Designing a nanobody against a bacterial DUF2958 domain-containing protein

The starting design is a 118-residue nanobody that sits across strands and neighboring loops and helices of its target, a bacterial DUF2958 domain-containing protein. All structures and binding outcomes here are computed predictions, and none comes from an assay.

Target: MKLLTEDLKKSLPSLDEMRDDPDPMVHAKFFTPDAHWTWYIVAFDGKDIFHGFVDGDFPEAGDFALSELESIRGPLGLKVERDKYFVPKPLSKIRSEVYRNRGWKR

Starting design: EVQLVESGGGLVQPGGSLTLSCAASGFTFSTYSMAWYRQAPGKKRELVAGIGRDGEPHYMDSVKGRFTISRDNAKNSVYLQMNSLRAEDTAVYYCAARRGGSINLKYWGQGTLVTVSS

The two are predicted to dock like this:
Amino acid sequence: MKLLTEDLKKSLPSLDEMRDDPDPMVHAKFFTPDAHWTWYIVAFDGKDIFHGFVDGDFPEAGDFALSELESIRGPLGLKVERDKYFVPKPLSKIRSEVYRNRGWKR
Amino acid sequence: EVQLVESGGGLVQPGGSLTLSCAASGFTFSTYSMAWYRQAPGKKRELVAGIGRDGEPHYMDSVKGRFTISRDNAKNSVYLQMNSLRAEDTAVYYCAARRGGSINLKYWGQGTLVTVSS
Repeated sequence: MKLLTEDLKKSLPSLDEMRDDPDPMVHAKFFTPDAHWTWYIVAFDGKDIFHGFVDGDFPEAGDFALSELESIRGPLGLKVERDKYFVPKPLSKIRSEVYRNRGWKR
Repeated sequence: EVQLVESGGGLVQPGGSLTLSCAASGFTFSTYSMAWYRQAPGKKRELVAGIGRDGEPHYMDSVKGRFTISRDNAKNSVYLQMNSLRAEDTAVYYCAARRGGSINLKYWGQGTLVTVSS
């Protein structure tokens, strides 16, 4: 499965374009089908680096490479997938959902 | 070369307090996620607390309200304030670092022993 489609690439702002946005849109969701990692995509540098929110060992903001995501194989050998049904929504909504689903208190 | 050096471990009575420190070098500290893990004898290593580059802390349930993780980007350091210590907190505590969002890239310190004697 292709993670960065042409449609997604066209929709993603650069890191500079969203720098001053207090609540940027999340445009895509990538996930490990055989583990518990999820990447929520906010921006792309046009080359290889995403900016986003990551629900891994704990929730966090991060910068991570498309090339790194494409190299990942989970415990059953499965690749990272793009959620084809994801509806773009503000980062604030994504953060709330992630913390609620984990049951962790701030 | 990446280095994570823990300090502040020791012997403490139940109900006591310790502050663990981890000094980091060899990478751009402000862009990395930091965490404390612990491993008790005969047990698997477990996440205790984590803190991302945005400074937002996260804790395992059994330490919530007793432990506080913090970071100082100017000093390339992460801290774990441990209060109300219990015998079950006895473990080797490890500082860990990874670039935020990277699943496979982790650095580990050598560990510092915390013993809570009853």

Numbering runs sequentially along each chain, not by an antibody scheme. Binder Ser33, Leu47 and His58 gather around target Phe58. In the binder's CDR2 loop, Arg53 pairs with target Asp63, and Asp54 and Glu56 with target Arg95. In CDR3, Arg98 and Ile103 rest on target Trp37, while Lys106 pairs with target Asp57. Each round makes one or more swaps in the baseline, the best design so far.

1. Problem: The backbone of binder Gly101 hydrogen-bonds to target Trp39. Is the G101W variant predicted to bind less well than the baseline? Solution: Yes, it is predicted to bind less well, and the baseline stays. No reliable pose emerges, perhaps because this loop cannot accommodate so large a ring.

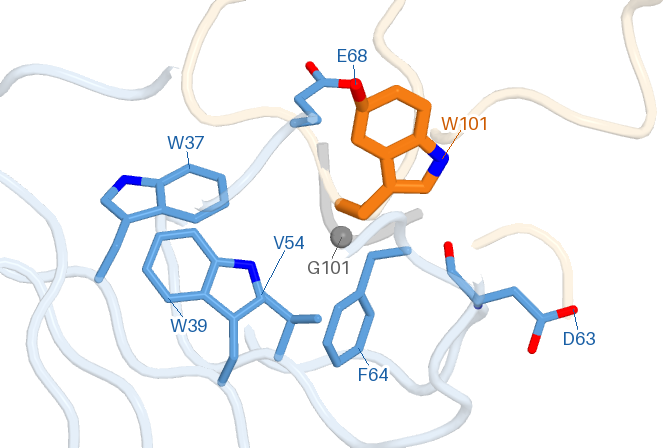
G101W near target Trp39 and Phe64, with the old side chain gray, the new one orange and target residues blue. Here and below, any dashes link polar atoms that lie close in one sampled model; the discussion ignores those that don't recur across predictions.

2. Problem: Binder Gly100 skims the target strand from Glu60 to Phe64, and Ile103 rests on target Trp37 and Ile72. Is G100H/I103N likely to harm binding? Solution: Yes, it is likely very harmful, and is dropped. The binder's placement becomes uncertain. Polar asparagine may suit the hydrophobic patch poorly, but the two effects cannot be separated.

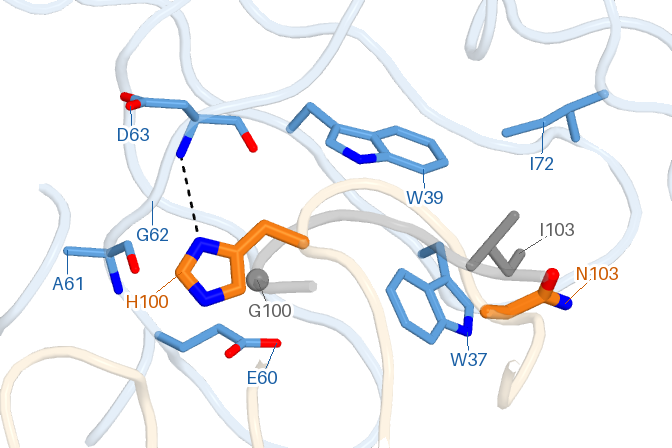
G100H/I103N near target Trp37, Glu60, Gly62 and Ile72.

3. Problem: Binder Arg98 lies against target Trp37 and salt-bridges Glu60, which binder Gly100 only grazes. Is binding preserved in R98Y/G100S? Solution: No, predicted binding is reduced, so the baseline stands. Tyr98 meets target Trp37 and Phe58, while Ser100 hydrogen-bonds to target Glu60 and touches Gly62. These gains may not repay the loss of the salt bridge, binder Ser33's contact with target Phe58 and binder Glu56's bond to target Tyr99.

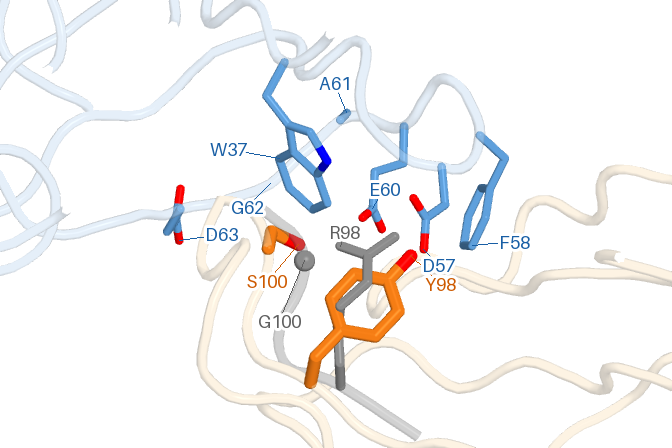
R98Y/G100S near target Trp37, Phe58 and Glu60.

4. Problem: Binder Arg53 contacts target His51, Gly62 and Asp63, and Glu56 engages target Arg95 and Tyr99. Should I expect R53K/E56D to boost binding? Solution: No, expect little change, and the baseline stays. Lys53 touches target Ala61 and still pairs with Asp63, while Asp56 keeps both partners. Conserving the charges probably keeps the exchange even.

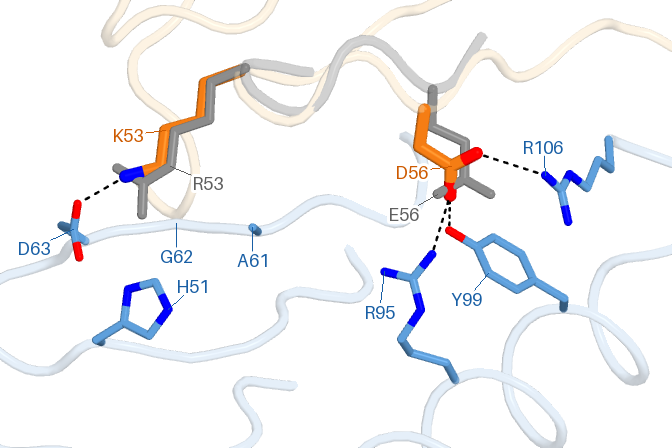
R53K/E56D near target His51, Asp63, Arg95 and Tyr99.

5. Problem: Binder Glu56 engages target Arg95 and Tyr99, and Gly101 bonds to target Trp39. Would ordering E56D/G101S give me a better binder? Solution: No, a worse binder is predicted, and neither swap is kept. Asp56 holds its partners, Ser101 trades target Trp39 for Phe64, and binder Ala35 gains contact with target Phe58. Since E56D appears tolerated in round 4, serine is the likelier cause.

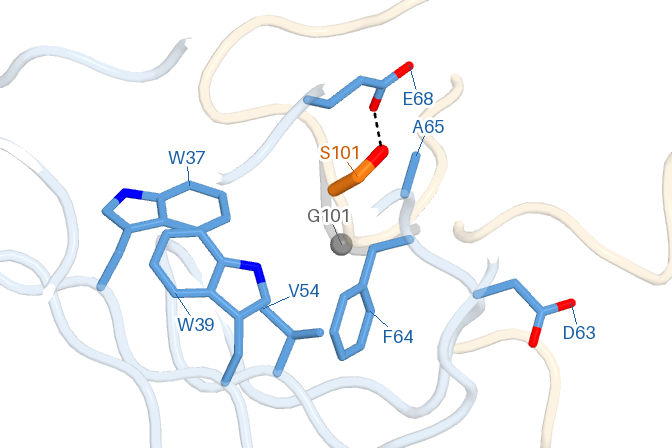
G101S near target Trp39, Val54 and Phe64.

6. Problem: Binder Pro57 has no lasting target contact, and Ser102 hydrogen-bonds to target Glu68. Should I prioritize P57N/S102A? Solution: There is no particular reason to, as predicted binding is about unchanged, and the baseline stays. Asn57 also finds no steady partner, and Ala102 loses the bond. Binder Arg99 gains a salt bridge to target Glu68 as Lys106 loses its own to target Asp57, so the changes may cancel.

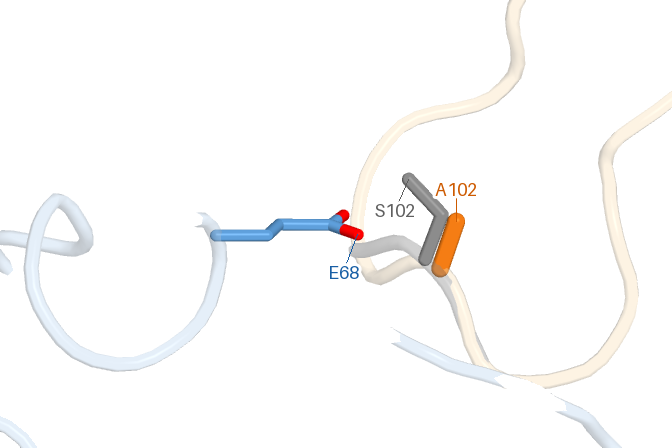
S102A beside target Glu68.

7. Problem: Binder Glu56 salt-bridges target Arg95 and hydrogen-bonds to Tyr99. Would one anticipate the E56N variant binding less well? Solution: No, comparable binding is predicted, and the baseline holds. Asn56 only brushes both partners, suggesting that these polar links contribute little.

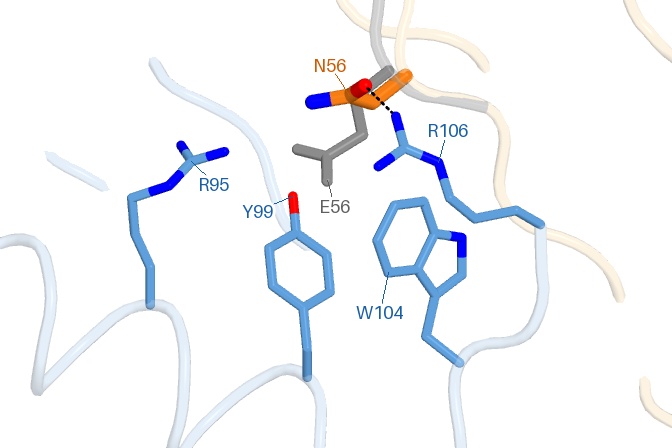
E56N near target Arg95 and Tyr99.

8. Problem: Binder Gly50 grazes target Phe58, and Arg53 contacts target His51, Gly62 and Asp63. Is G50Y/R53E likely to be harmful? Solution: Yes, it is likely harmful, and is set aside. The model gives no dependable pose. Tyrosine could crowd target Phe58, glutamate could repel target Asp63, or both.

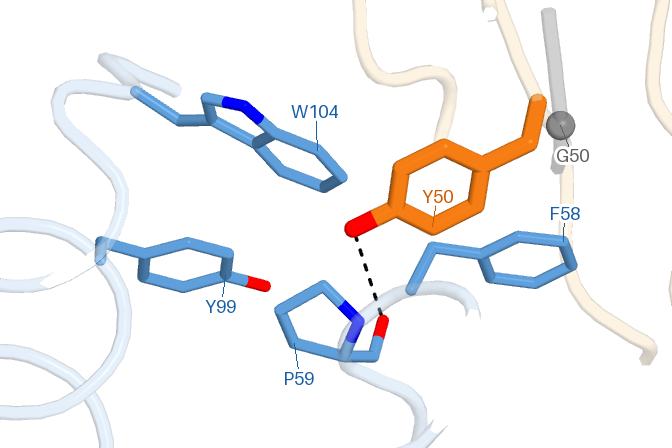
G50Y near target Phe58 and Pro59.

9. Problem: Binder His58 nestles against target Phe58, Pro59, Tyr99 and Trp104, bonding to the Pro59 backbone. Is binding preserved in H58Q? Solution: Yes, predicted binding is essentially preserved, though the swap is not adopted. Gln58 loses target Pro59 but keeps the aromatic contacts and hydrogen-bonds to target Tyr99, so the histidine ring seems dispensable.

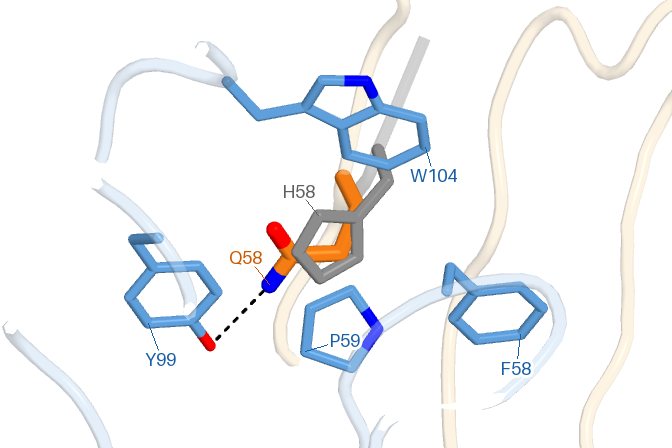
H58Q among target Phe58, Pro59, Tyr99 and Trp104.

10. Problem: Binder Ala35, in CDR1, just reaches target Phe58. Should I expect A35W to boost binding? Solution: No, expect a steep decline, so alanine stays. No trustworthy pose is found. Tryptophan may fill space that target Phe58 needs.

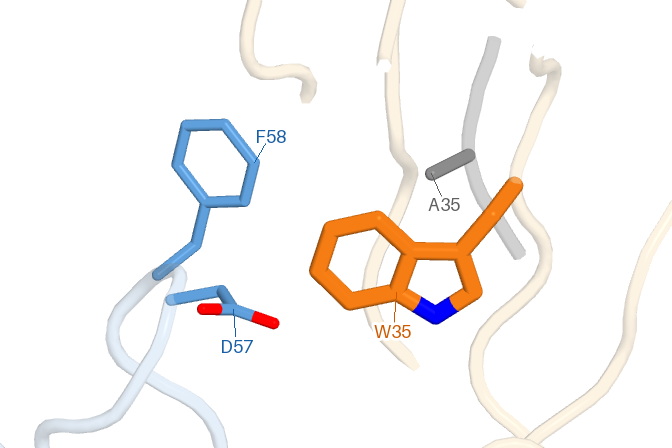
A35W near target Asp57 and Phe58.

11. Problem: Binder Gly52 lightly touches target Phe58 and Glu60, and Asn104 brushes target Ile72. Would ordering G52E/N104I give me a better binder? Solution: No, a worse one is predicted, and the baseline stands. Glu52 presses on target Phe58 and Glu60, Ile104 meets target Glu68, and binder Gly101 gains a backbone bond to target Glu60. However, CDR2 loses Arg53's bridge to target Asp63 and both of Glu56's links. Placing acid against acid may unsettle that loop, although neither swap is tested alone.

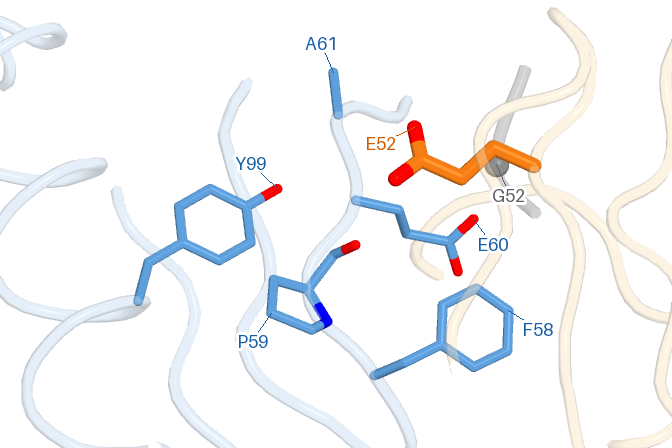
G52E near target Phe58, Glu60 and Tyr99.

12. Problem: Binder Arg98 contacts target Trp37 and Glu60. Should I prioritize R98P? Solution: No, deprioritize it, as predicted binding falls sharply. Arginine stays. The pose is unresolved, but proline lacks a backbone NH and restricts the chain, so it may distort the base of CDR3.

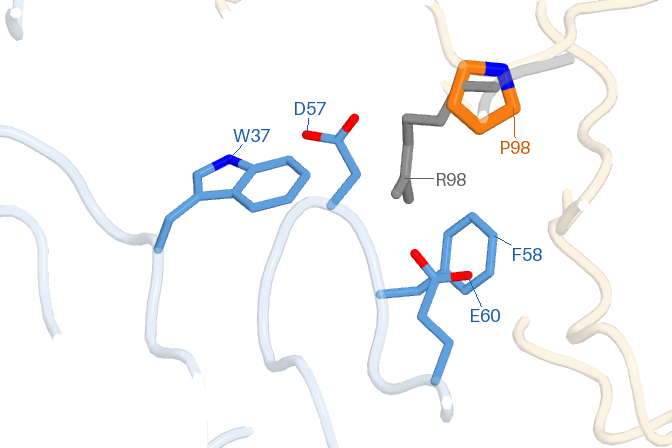
R98P laid onto the earlier design's pose, near target Trp37, Phe58 and Glu60.

13. Problem: Binder Gly100 skims the target strand around Gly62, and Ile103 rests on target Trp37 and Ile72. Is the G100L/I103P variant predicted to bind less well than the baseline? Solution: No, it is predicted to bind better, and it becomes the baseline. Leu100 covers target Val54, Glu60, Gly62 and Phe64, with a backbone bond to Trp39. Pro103 fits against target Trp37, Trp39 and Ile72. Binder Arg99 and Asn104 gain links to target Glu68 and Arg73, respectively, while binder Ser33, Arg53 and His58 lose some contact. Fuller hydrophobic packing plausibly explains the gain, which belongs to the pair.

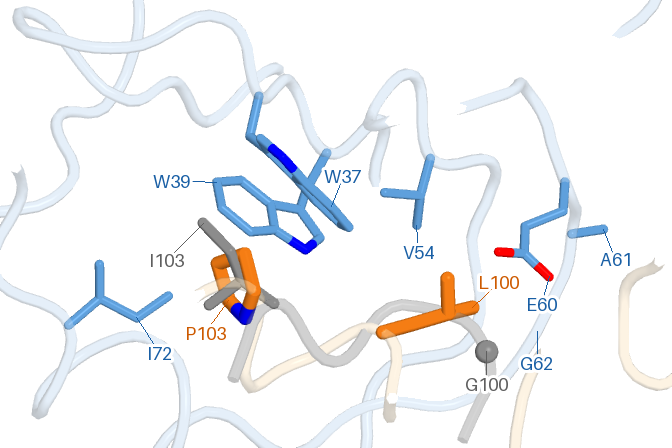
G100L/I103P near target Trp37, Trp39, Val54 and Ile72.

14. Problem: Binder Asn104 now hydrogen-bonds to the backbone of target Arg73. Is N104D likely to harm binding? Solution: No, it is likely neutral, and the baseline stays. Asp104 keeps only a glancing contact with target Arg73, so the bond appears to matter little.

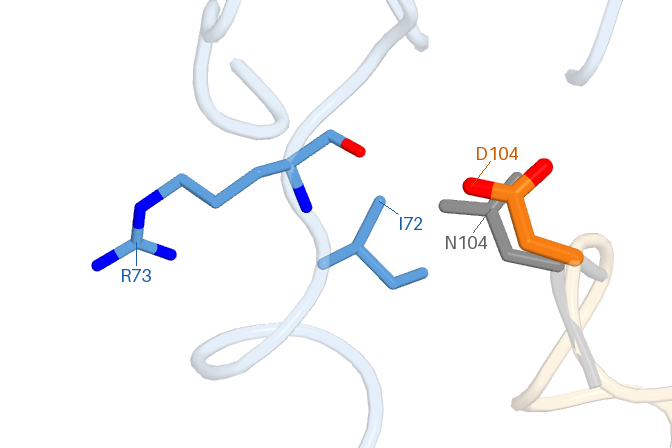
N104D near target Ile72 and Arg73.

15. Problem: Binder Ile51 makes marginal contact with target Phe58. Is binding preserved in I51V? Solution: No, predicted binding is reduced, and isoleucine stays. Val51 makes the same faint contact, while binder Leu100 loses its backbone bond to target Trp39. The local contacts do not explain this result.

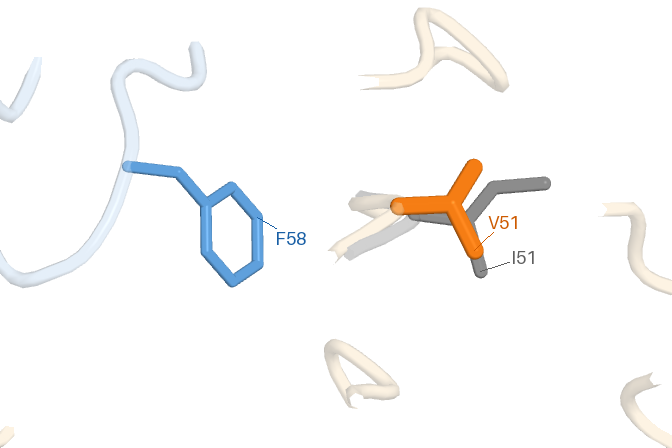
I51V beside target Phe58.

16. Problem: Binder Arg99 salt-bridges target Glu68. Should I expect R99H to boost binding? Solution: No, expect a decline, so the baseline holds. His99 offers target Glu68 a hydrogen bond instead. Binder Arg53 regains its bridge to target Asp63, but binder Ser102, Asn104 and Lys106 lose polar links. The shorter, mostly uncharged histidine may support CDR3 less well.

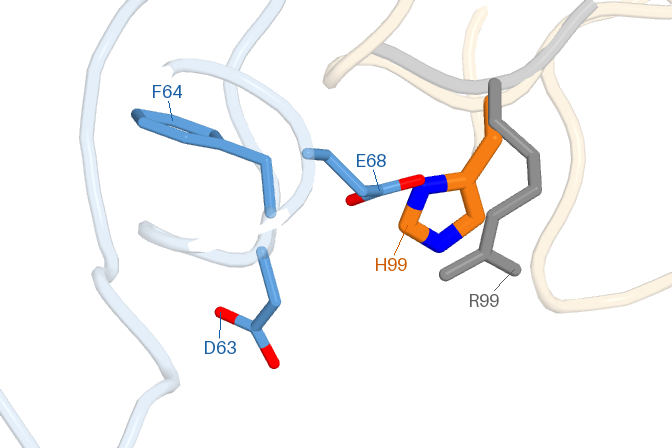
R99H near target Asp63, Phe64 and Glu68.

17. Problem: Binder Gly101 now only grazes target Trp39, Phe64 and nearby residues, and Asn104 bonds to target Arg73. Would ordering G101L/N104D give me a better binder? Solution: Yes, a better binder is predicted, and both swaps enter the baseline. The pose shifts. Leu101 takes over Leu100's contact with target Val54 and backbone bond to Trp39, covers target Glu60 and Gly62, and bonds backbone to backbone with target Asp63. Binder Leu100 and Arg53 also engage Asp63, and binder Leu47 reaches target Asp57. Meanwhile target Glu68 loses its bridge to binder Arg99 and faces the like charge of Asp104. Because N104D alone looks neutral, leucine probably drives the gain. Unlike the earlier tryptophan and serine, it enters a loop already carrying Leu100 and Pro103, which may matter.

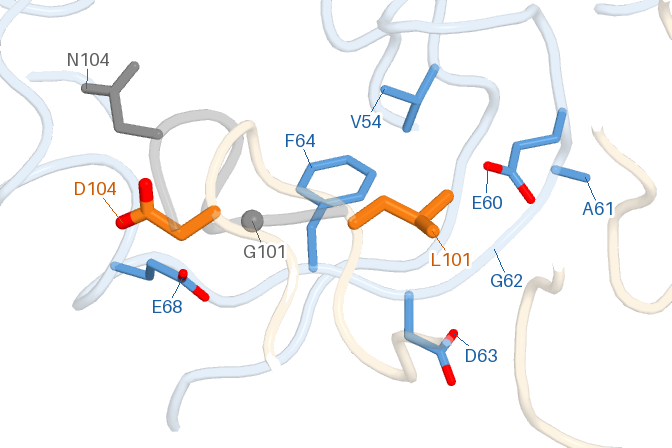
G101L/N104D near target Val54, Gly62, Asp63 and Glu68.

18. Problem: Binder Arg98 rests on target Trp37 and now pairs with target Asp57. Should I prioritize R98W? Solution: Yes, predicted binding rises, and this becomes the baseline. Trp98 lies against target Phe58 and hydrogen-bonds to Glu60. Binder Leu105 gains contact with target Glu68, while binder Arg53 and Glu56 lose polar links. Tryptophan's broad ring and NH donor seem to suit this aromatic and acidic spot. Tyrosine in round 3 comes with another swap and an earlier loop, so the two are not directly comparable.

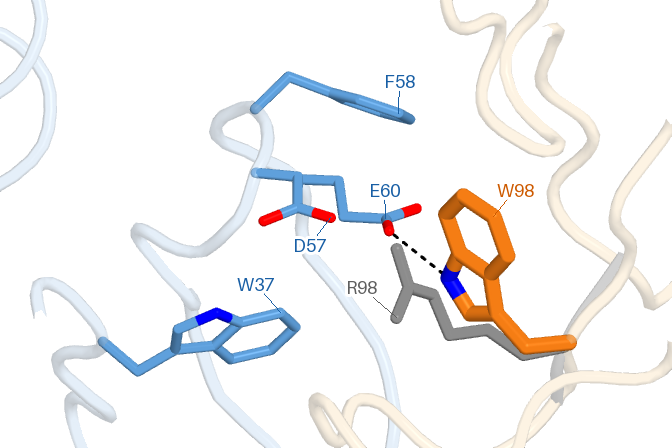
R98W near target Trp37, Asp57, Phe58 and Glu60.

The best design carries R98W/G100L/G101L/I103P/N104D. It is predicted to bind far better than the start, with a confidently modelled interface.

Final design: EVQLVESGGGLVQPGGSLTLSCAASGFTFSTYSMAWYRQAPGKKRELVAGIGRDGEPHYMDSVKGRFTISRDNAKNSVYLQMNSLRAEDTAVYYCAAWRLLSPDLKYWGQGTLVTVSS

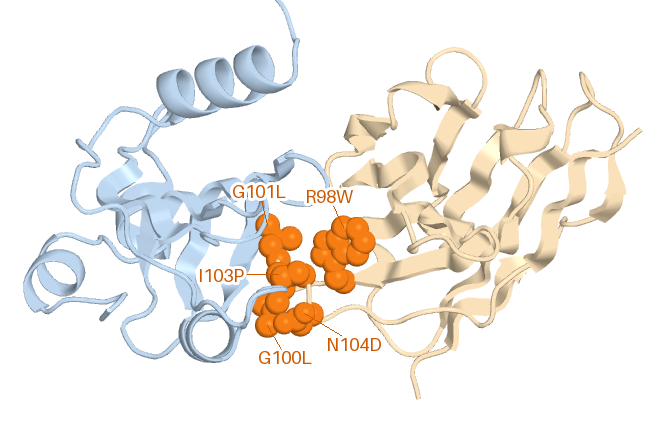
The final complex, with the target pale blue, the binder pale orange and side chains that differ from the start as orange spheres.

For this target, the predictions favor a largely hydrophobic CDR3. Binder Leu101 covers target Val54 and Gly62 and makes backbone bonds to Trp39 and Asp63, with Leu100 alongside. Compact Pro103 fits target Trp37, Trp39 and Ile72. Target Phe58 is held by binder Trp98, Leu47 and His58, where glutamine also serves in the starting design. Binder Ser33, Tyr37 and Ser102 offer hydroxyls to target Glu60, Asp57 and Glu68, respectively, whereas the polar links at binder positions 56 and 104 appear expendable.

The predictions also favor keeping binder Ala35 small and retaining Ile51 and Arg99. They disfavor proline at binder position 98 and, in the starting loop, tryptophan or probably serine at 101. Paired swaps suggest, less firmly, avoiding bulk at 50, acids at 52 or 53 facing the target's acidic strand, and polar side chains at 100 and 103.